Researcher: The target is a DinB-like domain-containing protein from unclassified Deltaproteobacteria.

Target sequence: MVKNNTNTWHRLASDIEVTVNEACQRLRSLSNEIIVARPNPGDWSVKEIIGHLVDSASNNHQRFVRLQVADGLILPDYSQDNDTWVLIQGYQAASWDDLLDLWRYFNLHLSHVIRTVNNECIDHIWVVDEDTSITLGELMIDYLRHLNDHLQQIKKNIDGMTIGGTDGL

Starting minibinder: MDFLERMLSRFGGNPFFKKRFLKDFREKFREVLKELLKQGIDDPNEIIKEKEKLFEKIYNRFFD

Backbone model:
């Protein structure tokens, strides 16, 4: 009947697990100088980007679970001011090891939620505002996209510091 | 800021144009996702690529 959706979510869950485990391993050994550096005024540091990914995990955990409880979820989007959320939570001052552990374990749990998703709920909609809705399936796919995009941003920031660090004064 | 956020920032704070674009994009992607899953496409990265292609297509048409 509709068994191919299950394989998609299993692959999505596995991709998230592999991505976070590999990234966490590479990121943990970075020096404090690297992880707190902001490339330009107003840009997030590597540490703040990881903090934002914790926020992403937190917000999407609520969406993924609640959309399996009911169709037509009414829940405000909390990502309107990501800079404020990152600032309030003080990610620049947090323990790097603790932040990475939080990020890793939250994503492992989200991976589990995705792997065990009820396929009958895939088309349940989150009503973001009067004209905007997003399905559970769309949200789960976009979670991986967003995760990968920010990990690419982290890679570019680190590479830029390595190359820029040889420029001298 | 991810790819989609960077593209959306170019609306210059005009919430009407951004809202119309997002509505059109989301409606179309919802149908694309249903069709990809029906066809048996099970690679999430392939689905993401199709989403990004659709986003750019609608974005470019919106600003043409």
């Amino acid at each position: 009947m509709v068994k191919n959706n299950t394989n998609t979510w299993h692959r999505l869950a596995s991709d998230i697990e592999v991505t976070v485990n590999e990234a966490c391993q590479r990121l943990r050994s970075l020096s404090n100088e690297i992880i707190v550096a902001r490339p330009n005024p107003g840009d997030w540091s590597v540490k703040e980007i990881i903090g934002h990914l914790v926020d992403s995990a937190s917000n999407n955990h609520q969406r993924f679970v609640r959309l399996q409880v009911a169709d037509g979820l009414i829940l405000p989007d909390y990502s309107q001011d990501n800079d404020t959320w990152v600032l309030i939570q003080g990610y620049q001052a947090a323990s790097w090891d603790d932040l990475l552990d939080l990020w890793r374990y939250f994503n492992l749990h989200l991976s589990h939620v995705i792997r065990t998703v009820n396929n009958e709920c895939i088309d349940h909609i989150w009503v973001v505002d009067e004209d905007t809705s997003i399905t559970l399936g769309e949200l789960m796919i976009d979670y991986l996209r967003h995760l990968n995009d920010h990990l690419q941003q982290i890679k570019k920031n680190i590479d830029g510091m390595t190359i820029g660090g040889t420029d001298g004064l | 800021m991810d790819f989609l956020e960077r593209m959306l920032s170019r609306f210059g704070g005009n919430p009407f144009f951004k809202k119309r674009f997002l509505k059109d994009f989301r409606e179309k992607f919802r149908e694309v996702l249903k069709e990809l899953l029906k066809q048996g496409i099970d690679d999430p990265n392939e689905i993401i690529k199709e989403k990004e292609k659709l986003f750019e297509k609608i974005y470019n048409r919106f600003f043409d």

Modeller: Every structure and binding effect here is a model prediction, not an experimental finding.

Researcher: The first mutant is K34R+P44M+N45T. The binder's Pro44 rests against target Arg11 and Leu12, while its Lys34 and Asn45 only graze the target. Does this cost us any predicted binding?

Modeller: Yes, a great deal, and no reliable complex emerges. Proline may suit the start of helix 3 better than a long methionine, but the edits can't be separated. The starting design remains the reference.

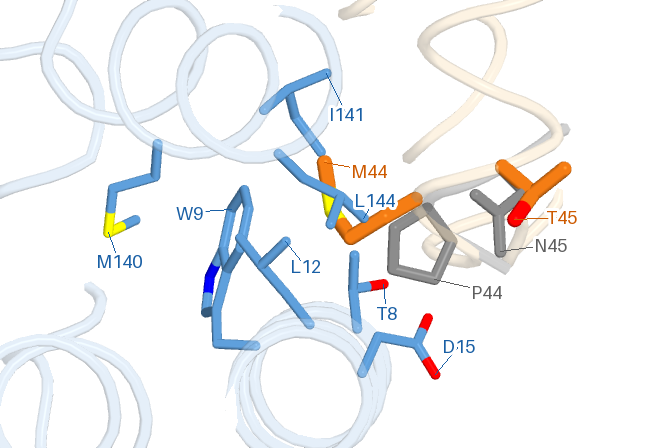
P44M+N45T on the reference pose near target Leu12 and Leu144, with old side chains gray, new ones orange and target residues blue. Each close-up shows one of several predicted models, with close polar atoms joined by dashes; only those that persist from model to model count as bonds in the text.

Researcher: In L4E+E5P+F29V, Leu4 lies against target Arg145, Glu5 brushes target Asn82, and Phe29 meets target Glu138. Would you keep it or drop it?

Modeller: Drop it; predicted binding suffers. Glu4 hydrogen-bonds to target His150 but sits near the like-charged Asp149. Val29 hardly reaches target Glu138, Pro5 makes no lasting contact, and binder Asp2 loses its salt bridge to target Arg145. Any of these could contribute.

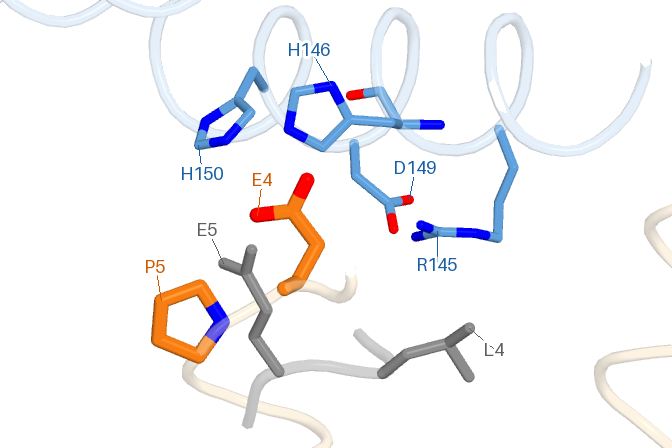
L4E+E5P near target Arg145, Asp149 and His150, with the old binder overlaid.

Researcher: Arg30 hydrogen-bonds to target Ser133 and forms a salt bridge with Glu138, whereas Met1 and Ile41 make only glancing contact. Does M1P+R30A+I41V make a better binder?

Modeller: No, a far worse one by prediction, with no dependable placement. Alanine can't replace arginine's charge or hydrogen bonds, so I suspect R30A, though it isn't isolated.

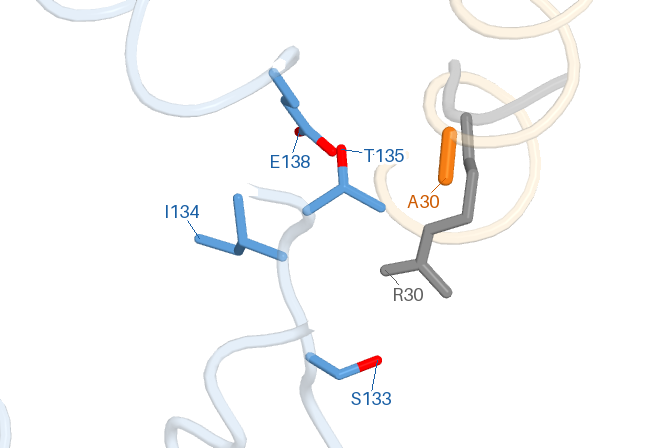
R30A beside target Ser133, Thr135 and Glu138.

Researcher: Lys19 pairs with target Asp131, and Leu33 covers target Gly137 and Glu138. How does binding shift, if at all, with K19E+L33I?

Modeller: Sharply downward in the prediction, leaving the binder's position uncertain. Glutamate would face an acidic target loop, and isoleucine's branch near the backbone may fit poorly where leucine sat.

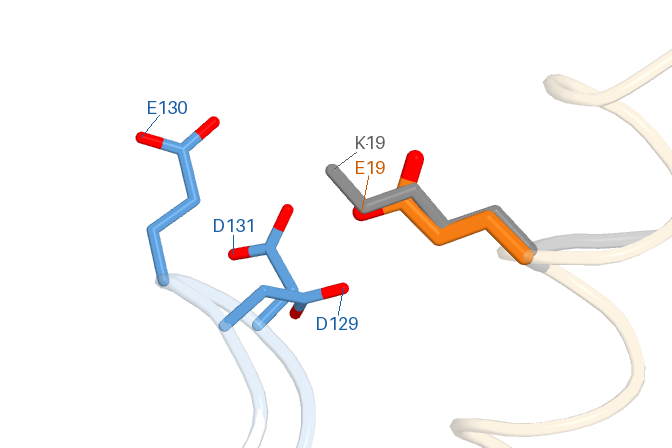
K19E on the reference pose near target Asp129, Glu130 and Asp131.

Researcher: K34D+P44L+K51E changes Lys34, which skims target Asp123; Pro44, against target Arg11 and Leu12; and Lys51, salt-bridged to target Asp142. Does it cost us anything?

Modeller: Yes, predicted binding falls steeply, with no trustworthy complex. Glu51 would turn an attraction to target Asp142 into repulsion, though losing the proline may matter too.

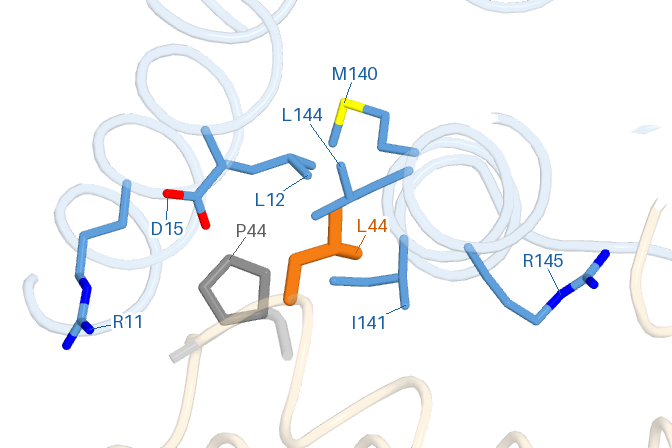
P44L on the reference pose near target Arg11, Leu12 and Leu144.

Researcher: Phe3's backbone hydrogen-bonds to target Asp149, and Gly40 brushes target Asn4. Asp42 touches target Asn7 and Thr8 and pairs with Arg11. Keep F3L+G40N+D42Y or drop it?

Modeller: Drop it; predicted binding suffers badly, and the placement is unreliable. Tyrosine removes an acid near target Arg11, and the binder's loop may need glycine's flexibility. Neither explanation is tested alone.

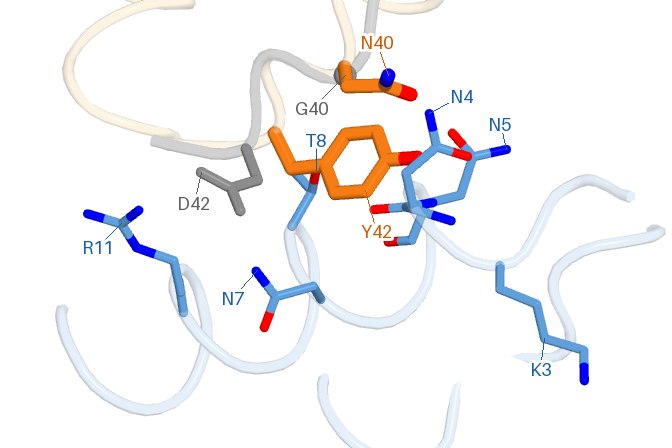
D42Y+G40N on the reference pose near target Asn4, Asn7 and Arg11.

Researcher: Lys51 bridges to target Asp142, close to the positive Arg145. Does K51R alone make a better binder?

Modeller: No, it's predicted to be much worse. Arg51 keeps both the salt bridge and the like-charged neighbour, and binder Arg30 adds a backbone hydrogen bond with target Glu138. The contacts don't explain this loss.

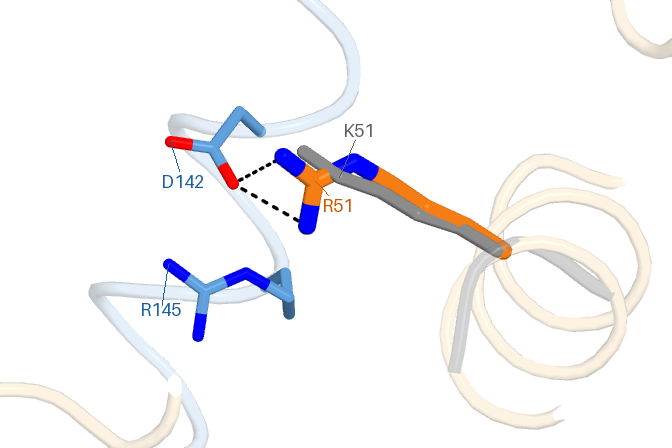
K51R beside target Asp142 and Arg145.

Researcher: How does binding shift with L4D, replacing the leucine against target Arg145?

Modeller: It doesn't shift appreciably in the prediction. Asp4 finds no steady partner, and binder Asp2 loses its bridge to target Arg145, while binder Met1 reaches target Asp77, Ser79 and Trp126. Those changes may offset each other. The reference stays.

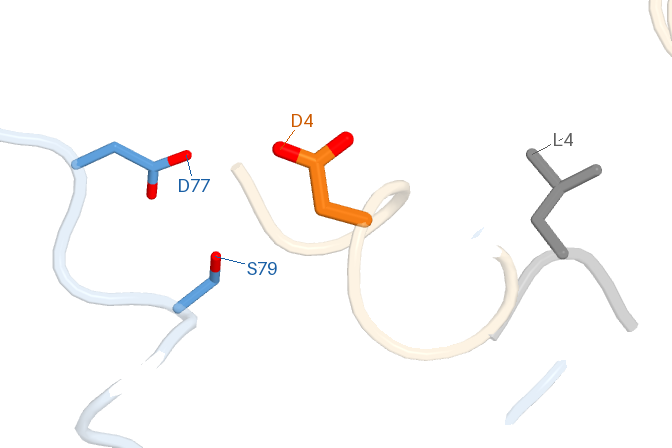
L4D with the old binder overlaid, showing target Asp77 and Ser79.

Researcher: Lys23 grazes target Asp131, and Leu37 nestles against target Asn5 and Thr8. Does K23Q+L37F cost us any binding?

Modeller: Yes, predicted binding is lost. Gln23 remains marginal, and Phe37 additionally reaches target Trp9. However, binder Leu33 trades target Gly137 and Glu138 for Ile141, and binder Arg30 loses a hydrogen bond to target Ser133. The larger ring may displace helix 2.

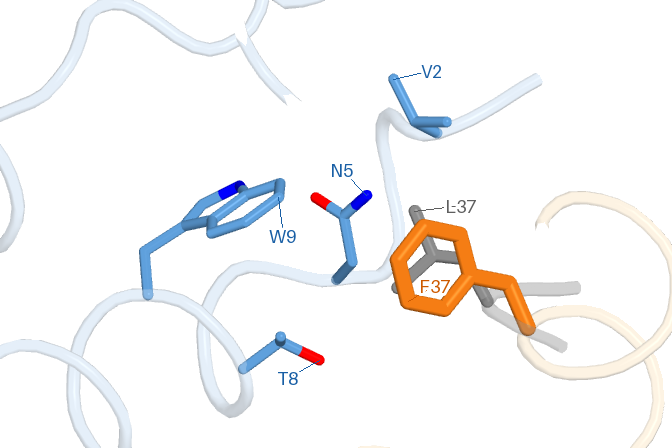
L37F beside target Asn5, Thr8 and Trp9.

Researcher: K34R+L37S+D42T alters Lys34 at the fringe, Leu37 against target Asn5 and Thr8, and Asp42, paired with target Arg11. Keep or drop?

Modeller: Drop it; the predicted loss is large, with no convincing complex. Serine gives up leucine's nonpolar bulk and threonine gives up the charge, so either could be responsible.

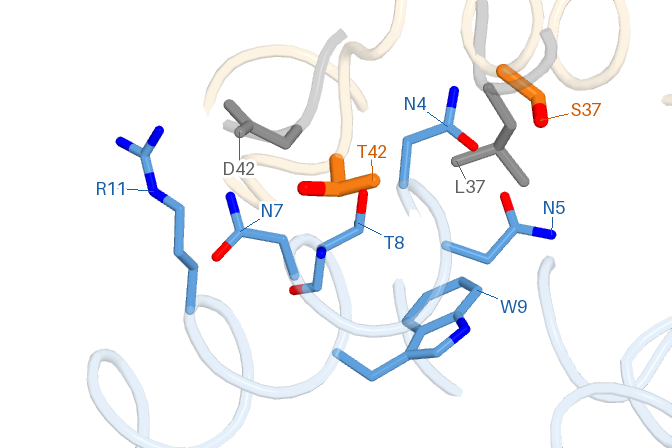
D42T+L37S on the reference pose near target Asn5, Thr8 and Arg11.

Researcher: Phe3 bonds to target Asp149 through its backbone, and Asp42 meets target Asn7, Thr8 and Arg11. Does F3K+D42E make a better binder?

Modeller: Yes, it's predicted to, and it becomes the reference. Lys3 keeps the backbone bond, and its charge may suit target Asp149. The longer Glu42 hydrogen-bonds to target Asn7 and gives up the Arg11 bridge, so that bridge appears dispensable. Binder Arg26 also gains a hydrogen bond to target Thr132. Neither edit can take sole credit.

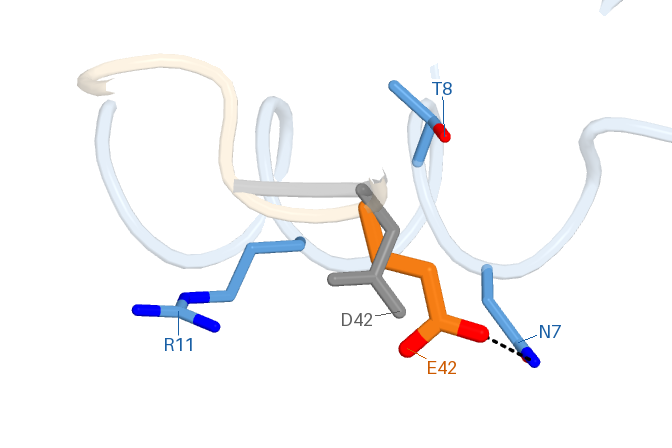
D42E beside target Asn7, Thr8 and Arg11.

Researcher: In this reference, Leu4 lies against target Arg145, and Leu37 meets target Asn5, Thr8 and Trp9. How does binding shift with L4Q+L37W?

Modeller: Downward, by prediction. Gln4 retains its contact, and Trp37 makes hydrogen bonds with target Asn4 and Thr8. Yet binder Leu33 again leaves target Gly137 and Glu138 for Ile141. That echoes the phenylalanine mutant and suggests a large ring here unseats the helix.

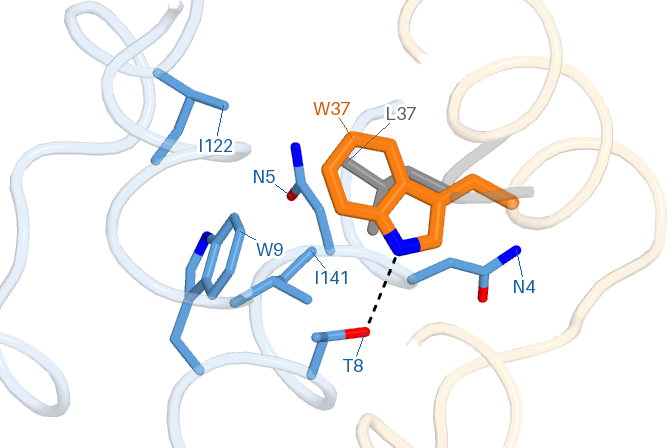
L37W beside target Asn4, Asn5, Thr8 and Trp9.

Researcher: L37F+I47E+E52I replaces that same leucine, along with Ile47 against target Ile141 and Glu52 against target Arg145. Is there a cost?

Modeller: Yes, a heavy predicted one, and no credible placement remains. Glu47 would put a charge against a hydrophobic side chain, while Ile52 removes an acid beside an arginine. Phe37 may add to the trouble.

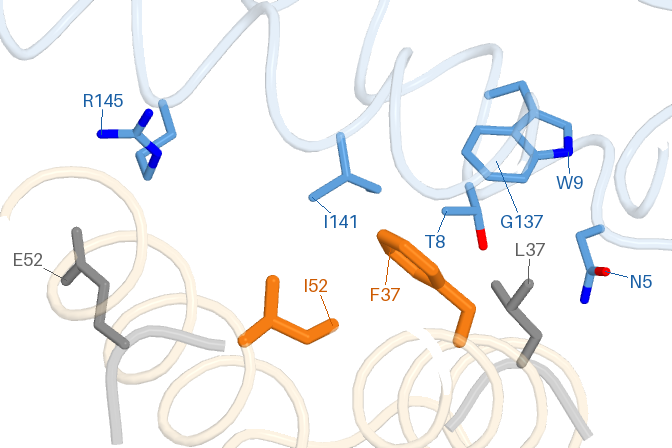
L37F+E52I on the reference pose near target Trp9, Ile141 and Arg145.

Researcher: Lys19 now only skims target Asp129, Glu130 and Asp131. Would you keep K19Y or drop it?

Modeller: Drop it; this edit alone greatly weakens predicted binding and leaves the complex uncertain. Even a loosely held positive charge may matter beside that acidic loop, which would fit the earlier mutant containing K19E.

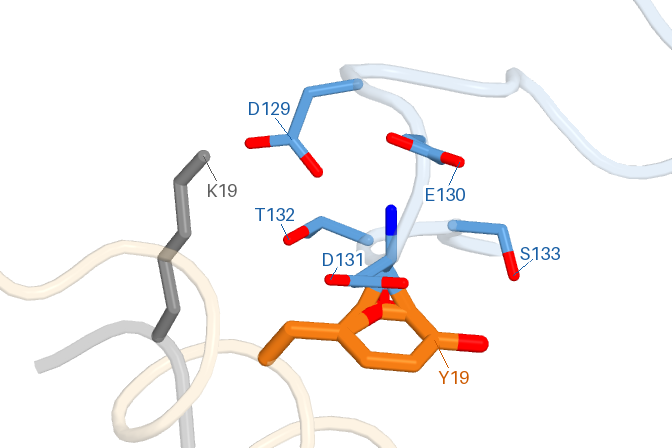
K19Y near target Asp129, Glu130 and Asp131.

Researcher: Arg26 hydrogen-bonds to target Thr132 and lies along Thr132 and Ile134. Does R26H make a better binder?

Modeller: Yes, in the prediction it does, and we carry it forward. His26 stays against target Ile134 and hydrogen-bonds to Glu138 instead of Thr132. A compact polar ring may fit this spot better than a long, flexible arginine.

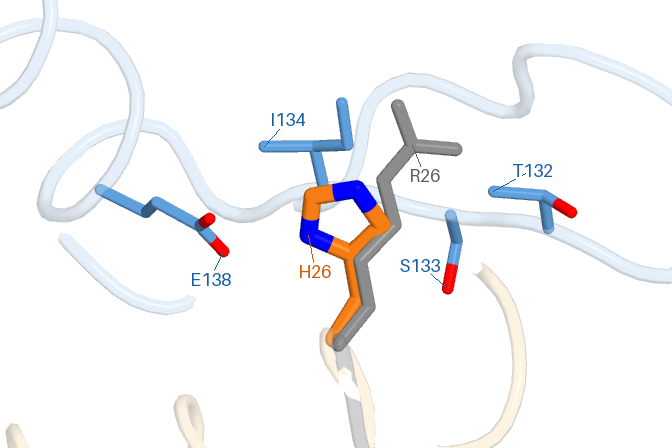
R26H beside target Thr132, Ile134 and Glu138.

Researcher: Leu4 touches target Arg145, Ile41 has a backbone hydrogen bond with target Thr8, and Lys51 now bridges to target Glu138 and Asp142. How does binding shift with L4D+I41V+K51R?

Modeller: Upward, as predicted, making this the reference. Asp4 forms a salt bridge with target Arg145 despite the nearby Asp142, and Val41 keeps the backbone bond. Arg51 retains target Asp142 and lies against Arg145. Binder Glu5 gains a hydrogen bond to target Asn82, while binder His26 loses its bond to target Glu138.

In the starting design, L4D alone is neutral and K51R alone very harmful, so context seems to matter. Perhaps Asp4 eases the repulsion between Arg51 and target Arg145, but no edit is isolated here.

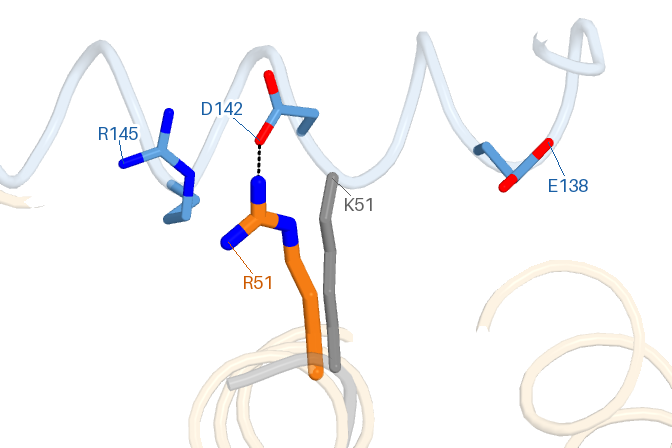
K51R beside target Glu138, Asp142 and Arg145.

Researcher: Lys28 has no lasting contact with the target. Does K28R cost us anything?

Modeller: No cost; predicted binding holds. Arg28 also stays clear of the target and preserves the charge, which probably explains it. The reference keeps lysine.

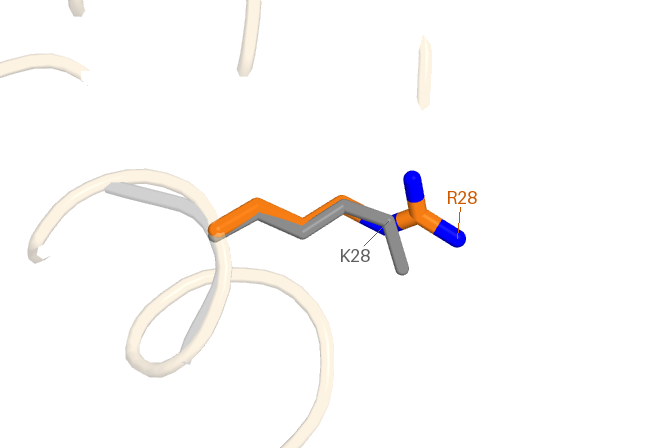
K28R, with no target residue close enough to draw.

Researcher: Arg6 and Lys49 have no steady target partners, and Glu52 just brushes target Arg145. Keep R6K+K49E+E52D or drop it?

Modeller: Either way; predicted binding hardly moves. Lys6 and Glu49 remain off the interface and Asp52 remains marginal, though binder Asp2 loses touch with target His146. These positions seem tolerant, and the reference is unchanged.

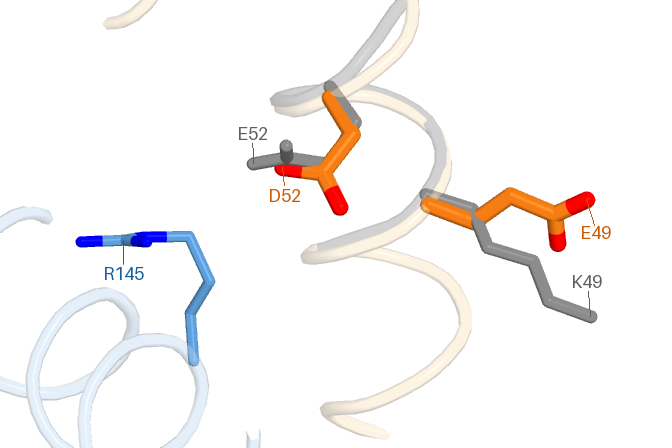
E52D+K49E with target Arg145 shown.

Researcher: Which design comes out best overall?

Modeller: The one carrying F3K+L4D+R26H+I41V+D42E+K51R. It is predicted to bind far better than the start, with a confidently modelled interface.

Final sequence: MDKDERMLSRFGGNPFFKKRFLKDFHEKFREVLKELLKQGVEDPNEIIKEREKLFEKIYNRFFD

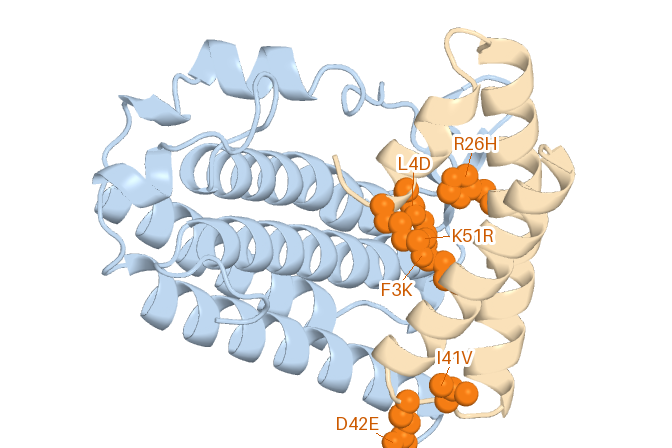
The whole final complex, with the target pale blue, the binder pale orange and changed side chains as orange spheres.

Researcher: What does this target want from a binder?

Modeller: Along binder helix 2, the predictions favor lysine at 19 beside the target's acidic 129–131 loop and histidine at 26 against target Ile134. Those preferences rest on single edits; the others are less certain. They include Arg30 engaging target Ser133 and Glu138, Phe29 and Leu33 against the target's Gly137–Glu138 patch, and a medium-sized leucine at 37 against target Asn5, Thr8 and Trp9.

Further along, they favor Glu42 reaching target Asn7 and Pro44 against target Arg11 and Leu12. The best design also keeps Asp43 paired with target Arg11, and hydrophobic Ile47 and Ile48 against target Ile141 and Leu144. Its Asp2 and Asp4 meet target Arg145, while a positive residue at 51 meets target Asp142. Arginine there is favored only in the later combination.

The predictions argue against large aromatics at binder position 37, removing the positive charge at 19, 30 or 51, replacing Pro44, and putting an acid at 47. Extra contacts may not help if they pull helix 2 away from its existing partners.